# Shaping a nanobody against a GntR-type helix-turn-helix protein

An aspartate on one of the target's helices, a turn away from a lysine, stood out in a site otherwise rich in hydrophobic side chains. The target was an HTH gntR-type domain-containing protein from Mycoplasmatota, possibly just one domain of it, and the binder was a 121-residue nanobody. Every structure and binding effect described here was a computed estimate, and none was measured.

Target sequence: MRIKSHIEHLIHAGAFLEGEALPSVRKIALDMGVNPNTVMKSYQSLERDGLIEIIPKKGAFVKSFQSINHPKLKELDSIINQLKLDYSSDDIIKYIQSLLGGNKK

Starting nanobody, numbered sequentially rather than by an antibody scheme: QVQLVESGGGLVQAGGSLRLSCAASGYTLSNYDVGWFRQAPGKEREGVAAMYIGEGLTLYADSVKGRFTISRDKGKNTVYLQMDSLKPEDTATYYCAASRGESLRSSGAQWGQGTQVTVSS

In silico complex, binder last:
């Protein structure tokens, strides 16, 4: 249960990259000595909520943040639209890439 | 290669607190899954706490939930286990483990030598 809510919070907080793999069900179950069905139920609930995609034999992957109705994404939409009045999309993209890269070498 | 050294164990009275440290040498643990395991005499080694996907996902054994906290320092070379409200049942050798993508129990994972925690009544 807490696995689902914890991952949900992290996805909404933007802690994952689009398409980022979650730890496998077997890995968590082995590491923590918990029933793999409990972990799988949490992942399946996240998939039903549209937050992850479970691909058989490949794993569980975080879906695009654009498909998530997060309040901060709504605020970001508004800010981006305002910026587009004065800046090109390419300029905005480059600025955002600079922020996300974090390295000024 | 990551080399892990645990410290901070000792003797403490029930209800007390300890903070275990696990220092990585030669490497940062920024892209490693990390965890704490413990083994009491006559028992199998059990997972206590794990931190996956950098610092994002933390999981705890039910027996320690709400009492233990796993964390990393800013430089991500040291992993901590804050242990509060300690019980005699927490007496064990505590091990730090790290791996890149594989299970923390796998042969590819790195383990420390362990530190003893003893909780007296």
């Amino acid at each position: 249960m807490r696995i689902k809510s914890h991952i949900e919070h992290l996805i909404h907080a933007g802690a994952f990259l689009e398409g980022e793999a979650l730890p496998s069900v077997r890995k968590i179950a082995l590491d923590m000595g918990v029933n793999p069905n409990t972990v799988m139920k949490s992942y399946q609930s996240l998939e039903r909520d549209g937050l992850i995609e479970i691909i058989p034999k490949k794993g569980a992957f975080v879906k695009s943040f654009q498909s998530i109705n997060h309040p901060k994404l709504k605020e970001l939409d508004s800010i981006i639209n305002q910026l587009k009045l004065d800046y090109s999309s390419d300029d905005i993209i480059k600025y955002i890439q600079s922020l996300l890269g974090g390295n000024k070498k | 290669q990551v080399q892990l050294v645990e410290s901070g164990g000792g003797l403490v009275q029930a209800g007390g607190s300890l903070r275990l440290s696990c220092a990585a040498s030669g490497y940062t643990l920024s892209n490693y899954d990390v965890g704490w395991f413990r083994q009491a005499p006559g028992k199998e080694r059990e997972g206590v706490a794990a931190m996956y996907i950098g610092e994002g996902l933390t999981l705890y054994a039910d027996s320690v939930k709400g009492r233990f906290t796993i964390s990393r320092d800013k430089g991500k070379n040291t992993v901590y286990l804050q242990m509060d409200s300690l019980k005699p049942e927490d007496t064990a050798t505590y091990y730090c483990a790290a791996s890149r993508g594989e299970s923390l129990r796998s042969s590819g994972a790195q383990w420390g030598q362990g530190t003893q925690v003893t909780v007296s009544s």

In the starting model, the nanobody's CDR3 gathered around that aspartate, D31, and its CDR1 reached the lysine, K27. CDR2 stretched across target residues I3, H6, I7, F16, P23, I28 and M32. Each new design was compared with the best so far, called the reference.

## L104H

L104H, in CDR3, was predicted to lower affinity. The leucine had packed against target D31 while its backbone hydrogen-bonded to that residue. With histidine, no reliable pose emerged, so any explanation was tentative, but a flat, polar ring may have been a poor substitute for the aliphatic side chain.

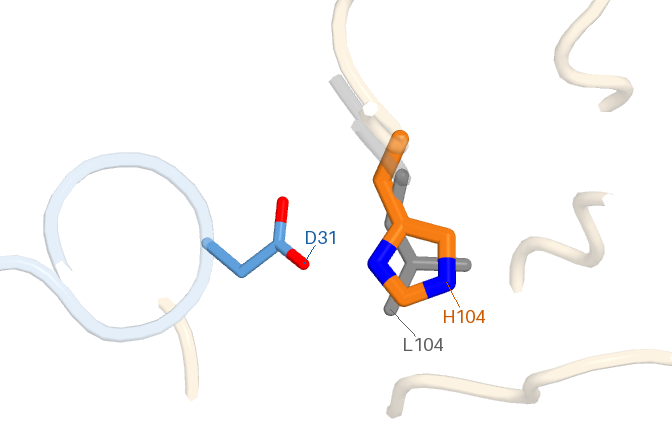
L104H laid onto the reference pose near target D31, with the old side chain gray, the new one orange and target residues blue. In every panel, a dashed line is a polar contact in that particular model; a bond that most other predictions lack is treated as absent in the text.

## L59K

Were the binder to take on L59K, the expected result would be a loss of binding. This CDR2 leucine had rested on target I3, I28 and M32. The lysine design could not be placed with confidence, perhaps because it brought a charge to a hydrophobic patch.

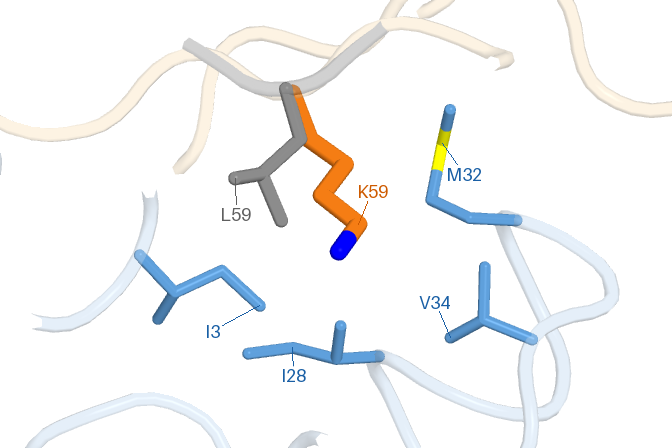
L59K laid onto the reference pose beside target I3, I28, M32 and V34.

## R105N

For R105N, in CDR3, predicted affinity was maintained. Arginine had hydrogen-bonded to the backbone of target L30 and D31, whereas the shorter asparagine only grazed them. Those bonds apparently added little, and the reference kept its arginine.

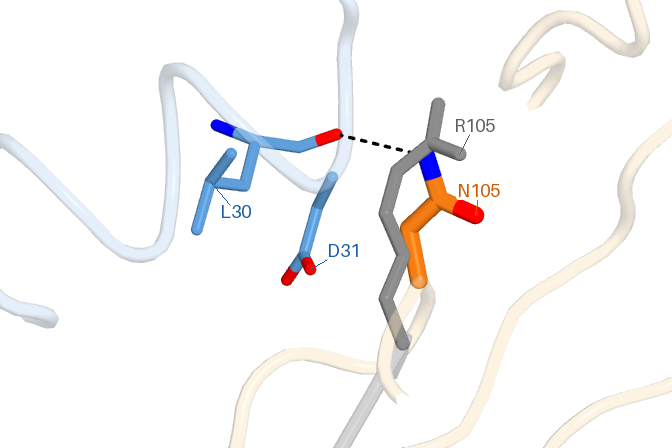
R105N next to target L30 and D31.

## E55G

E55G probably left the binder holding the target more tightly, by the prediction, and became the reference. The CDR2 glutamate had made no lasting contact, and glycine only brushed target L10, A15, F16 and E20. Binder I53 even lost its packing on F16, L22 and P23. The contacts did not explain the gain, though removing an acid near E20 or freeing the backbone could have helped.

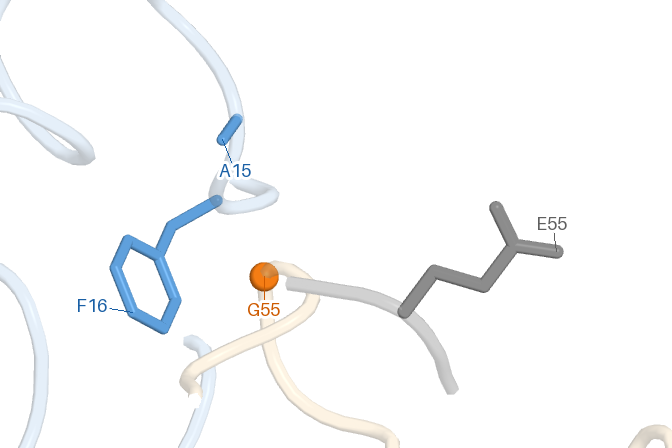
E55G near target A15 and F16, with the previous binder laid onto the new pose.

## G55F

G55F was modelled as affinity-lowering. Where glycine had hardly met the target, phenylalanine packed against I7, L10, F16, E20, L22 and V62. More contact did not mean a better design, possibly because the loop paid a price to accommodate a side chain here.

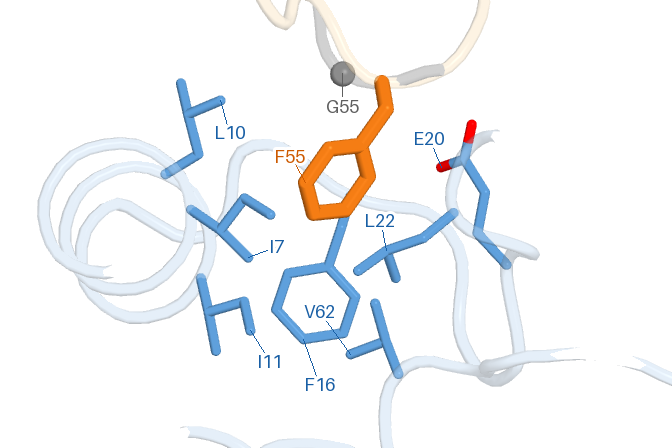
G55F among target I7, L10, I11, F16, E20, L22 and V62.

## G54P

With G54P, the computed result was an improvement in binding, and this design became the reference. Glycine had skimmed target F16 and E20; proline packed on both, and binder T58 gained packing on H6. The ring may have supplied useful surface while also stiffening CDR2.

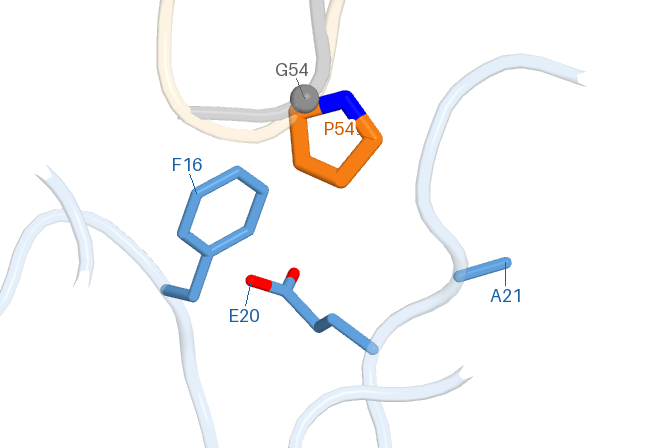
G54P beside target F16, E20 and A21.

## G55I

Predicted affinity worsened with G55I. Isoleucine replaced glycine's glancing contacts with packing on target F16, L22 and P23. As with phenylalanine, the added surface brought no benefit, suggesting that the loop needed glycine's small size or backbone freedom.

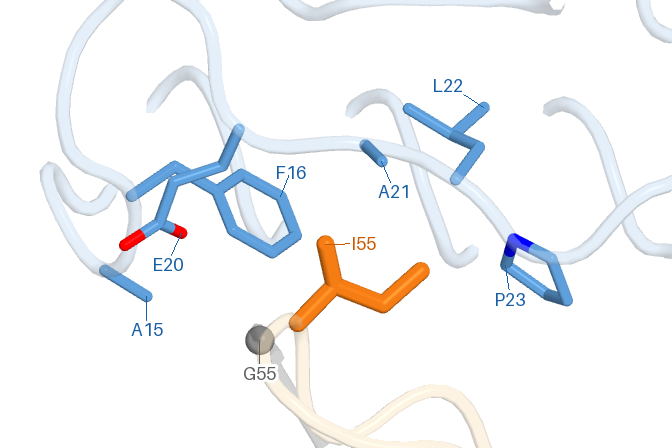
G55I with target A15, F16, E20, A21, L22 and P23.

## D33T

D33T, in CDR1, was expected to leave the binder holding the target far less tightly. The aspartate had formed a salt bridge with target K27, which the uncharged threonine could not reproduce. No dependable pose was found, consistent with that charge pair anchoring the interface.

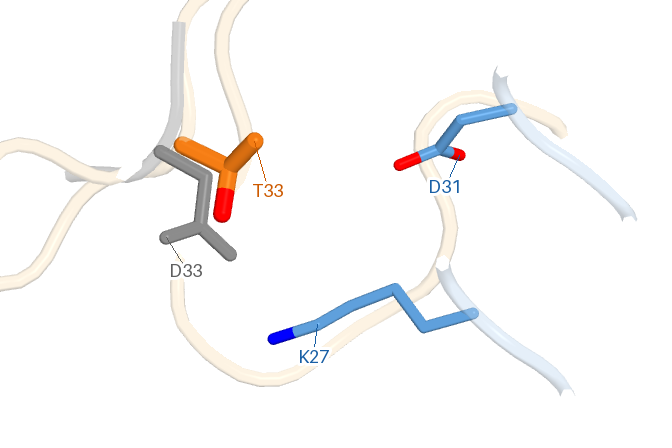
D33T laid onto the reference pose near target K27 and D31.

## G101L

G101L, in CDR3, came out as affinity-preserving in the prediction. Both glycine and leucine made only marginal contact with target K27. The extra bulk seemed to find nothing to engage, and the reference was unchanged.

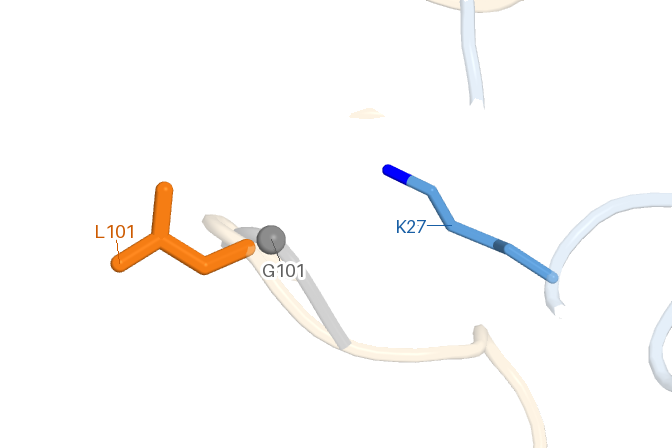
G101L near target K27.

## L104S

Were the binder to carry L104S, the predicted result would be a large loss of binding. Serine could in principle have kept leucine's backbone bond to target D31, but offered little surface for packing. The pose was uncertain, so the importance of that packing remained an inference.

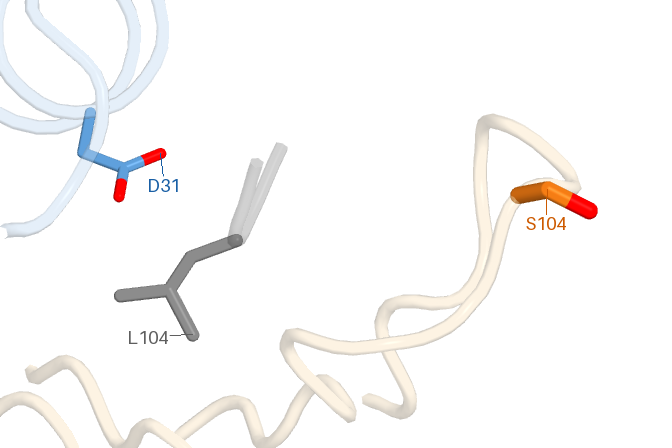
L104S laid onto the reference pose at target D31.

## G56I

For G56I, in CDR2, computed affinity worsened. Glycine had lightly touched target H6 and L10, and isoleucine only grazed L10. Meanwhile, binder T58 lost its packing on H6, and L59 its packing on M32. The branched residue may have distorted the loop.

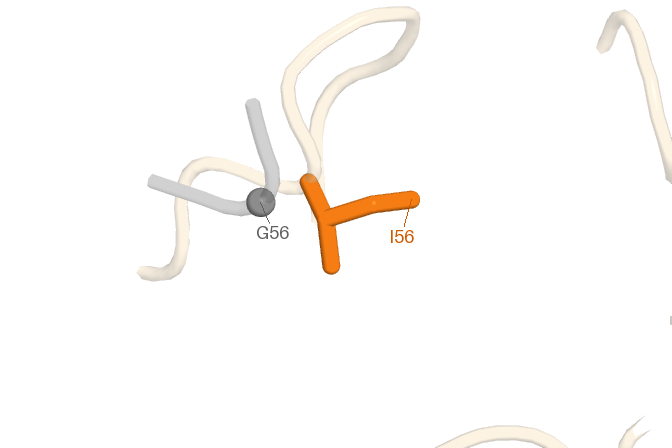
G56I, with no target residue close enough to be drawn.

## L57Q

L57Q most likely left the binder with a much weaker hold, according to the model. This CDR2 leucine had packed on target H6, I7, L10 and P23. Glutamine kept only H6 and I7, and binder T58 stopped packing on H6. A polar amide presumably suited this largely hydrophobic surface poorly.

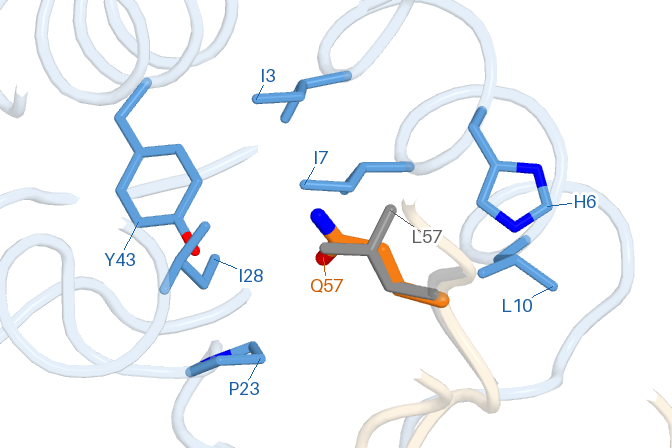
L57Q with target I3, H6, I7, L10, P23, I28 and Y43, the previous binder laid onto the new pose.

## P54V

P54V was predicted to preserve affinity. Valine kept proline's packing on target F16 and E20 and added P23. Binder E102 gained a backbone hydrogen bond to K27, but T58 lost packing on H6 and R105 lost its bond to the D31 backbone. A compact hydrophobic residue seemed sufficient, with or without a ring, and proline stayed in the reference.

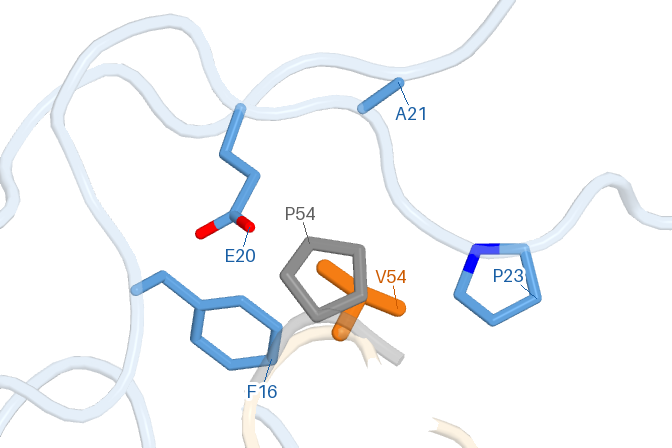
P54V beside target F16, E20, A21 and P23.

## L104Y

The expected result of L104Y was a large loss of binding. Tyrosine retained leucine's backbone bond and packing at target D31, and binder S99 and E102 gained hydrogen bonds to K27. However, binder Y52 lost packing on D31, and T58 lost both a hydrogen bond and packing at H6. The larger ring may have shifted the nanobody at CDR2's expense.

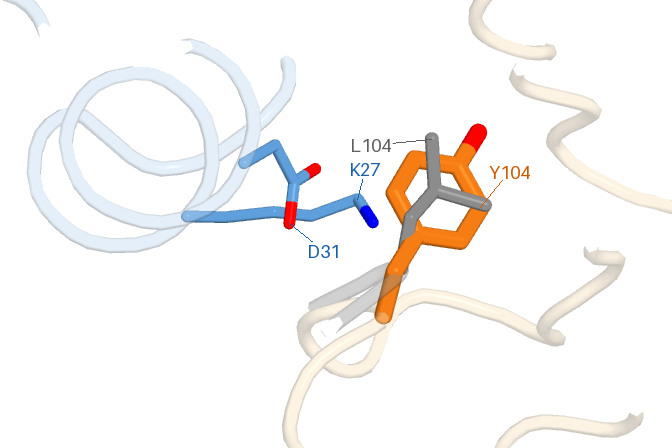
L104Y with target K27 and D31.

## G55S

With G55S, modelled affinity worsened. Serine went beyond glycine's faint contacts, packing on target F16 and making a backbone hydrogen bond to E20, but binder T58 and L59 lost their packing on H6 and M32, respectively. Glycine had now outperformed acidic, aromatic, branched and small polar residues here, which pointed to a backbone preference.

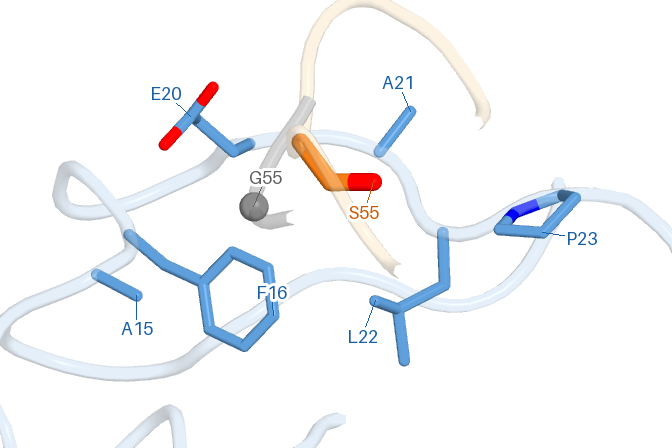
G55S with target A15, F16, E20, A21, L22 and P23.

## Y52F

Y52F, in CDR2, was predicted to leave the binder attached far less tightly. Tyrosine had packed on target P23, K27, I28 and D31 and hydrogen-bonded to D31. Phenylalanine gave no trustworthy pose. Since it lacked only the hydroxyl, that hydrogen bond was probably important.

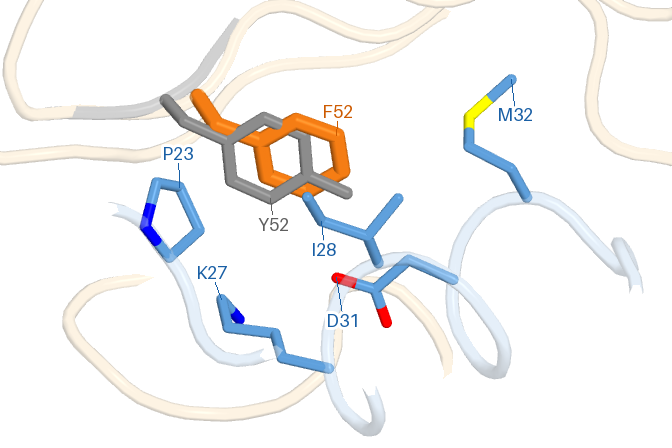
Y52F among target P23, K27, I28, D31 and M32.

## L59P

L59P was computed to be affinity-enhancing and became the reference. Leucine had packed on target M1, I3, I28 and M32, while proline kept only M32. Binder L57 picked up I3 and gave up L10 and P23, and Y52 lost its packing on D31. Contacts alone did not account for the gain. Proline may have steadied the backbone while, unlike lysine, keeping the position nonpolar.

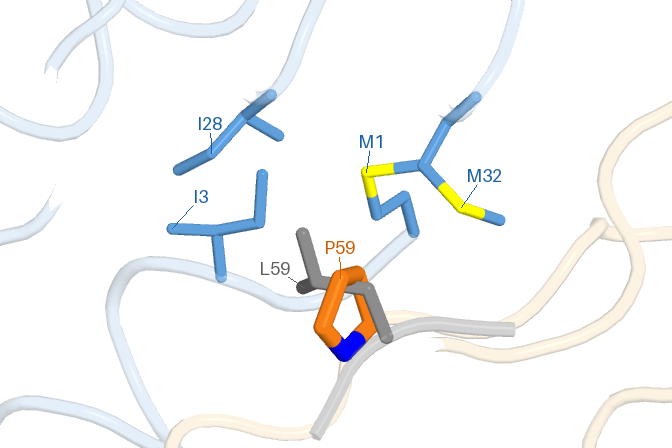
L59P beside target M1, I3, I28 and M32.

## Y52H

Were the binder to take on Y52H, the predicted result would be a steep loss of binding. Tyrosine had lain against target P23, K27 and I28 while hydrogen-bonding to D31, and histidine yielded no reliable placement. Although able to donate a hydrogen bond, it probably lacked the reach and packing surface to do both jobs.

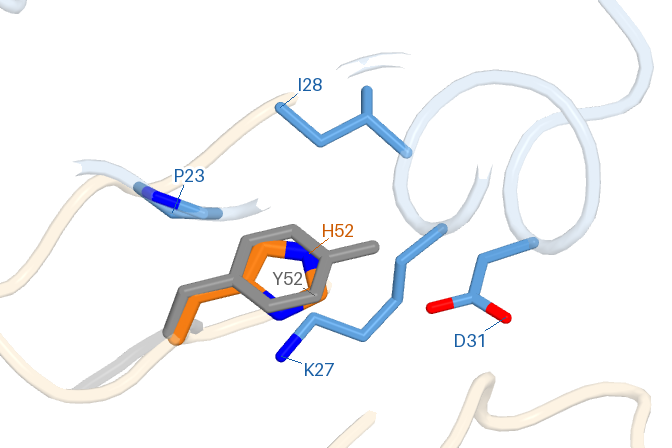
Y52H laid onto the reference pose near target P23, K27, I28 and D31.

## L104I

For L104I, predicted affinity worsened. Isoleucine kept leucine's backbone bond and packing at target D31, and binder R105 gained a backbone bond there, but T58 lost a hydrogen bond to H6. Even an isomer fell short, suggesting that leucine's particular shape mattered.

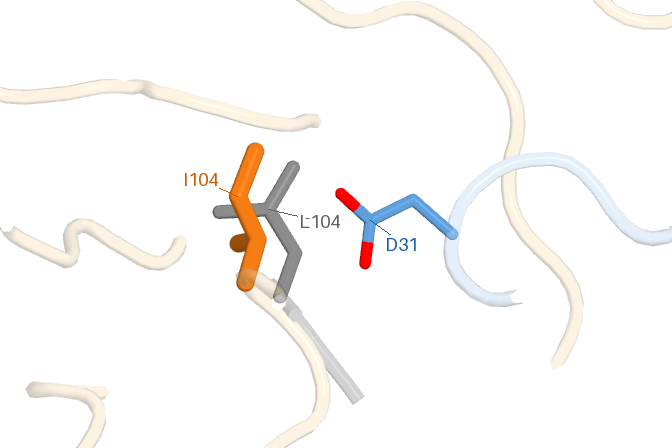
L104I at target D31.

## The final design

The best design carried E55G, G54P and L59P, all in CDR2. It was predicted to bind far better than the starting nanobody, with a confidently modelled interface.

Final sequence: QVQLVESGGGLVQAGGSLRLSCAASGYTLSNYDVGWFRQAPGKEREGVAAMYIPGGLTPYADSVKGRFTISRDKGKNTVYLQMDSLKPEDTATYYCAASRGESLRSSGAQWGQGTQVTVSS

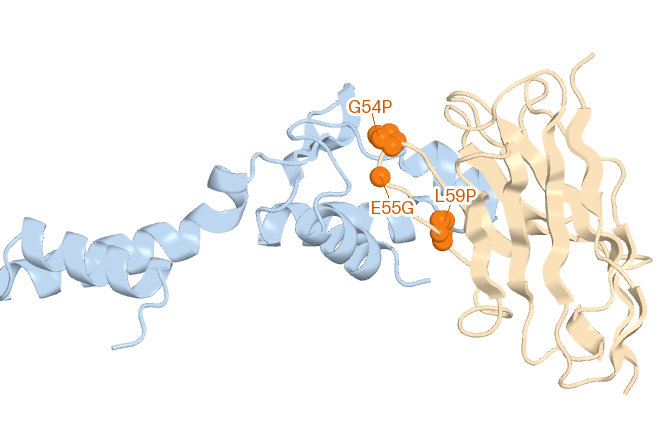
The final complex, with the target pale blue, the binder pale orange and side chains that differ from the start as orange spheres.

## What this target wants from a binder

The predictions favored a binder anchored on target K27 and D31. That meant an aspartate at binder position 33 to pair with K27, a tyrosine at 52 to pack and hydrogen-bond to D31, and a leucine at 104 to rest against D31. Binder S103 and R105 also bonded to D31, although asparagine served about as well at 105.

Across the hydrophobic surface, they favored leucine at binder position 57 against target I3, H6 and I7, with T58 bonded to H6 and proline at 59 on M32. Position 54 suited proline or valine near E20, and positions 55 and 56 did best as glycine.

The changes to avoid, by these predictions, were removing the charge at 33, replacing Y52 or L104 even with close relatives, putting glutamine at 57 or lysine at 59, and adding side chains at 55 or 56. Extra contacts did not reliably improve predicted binding.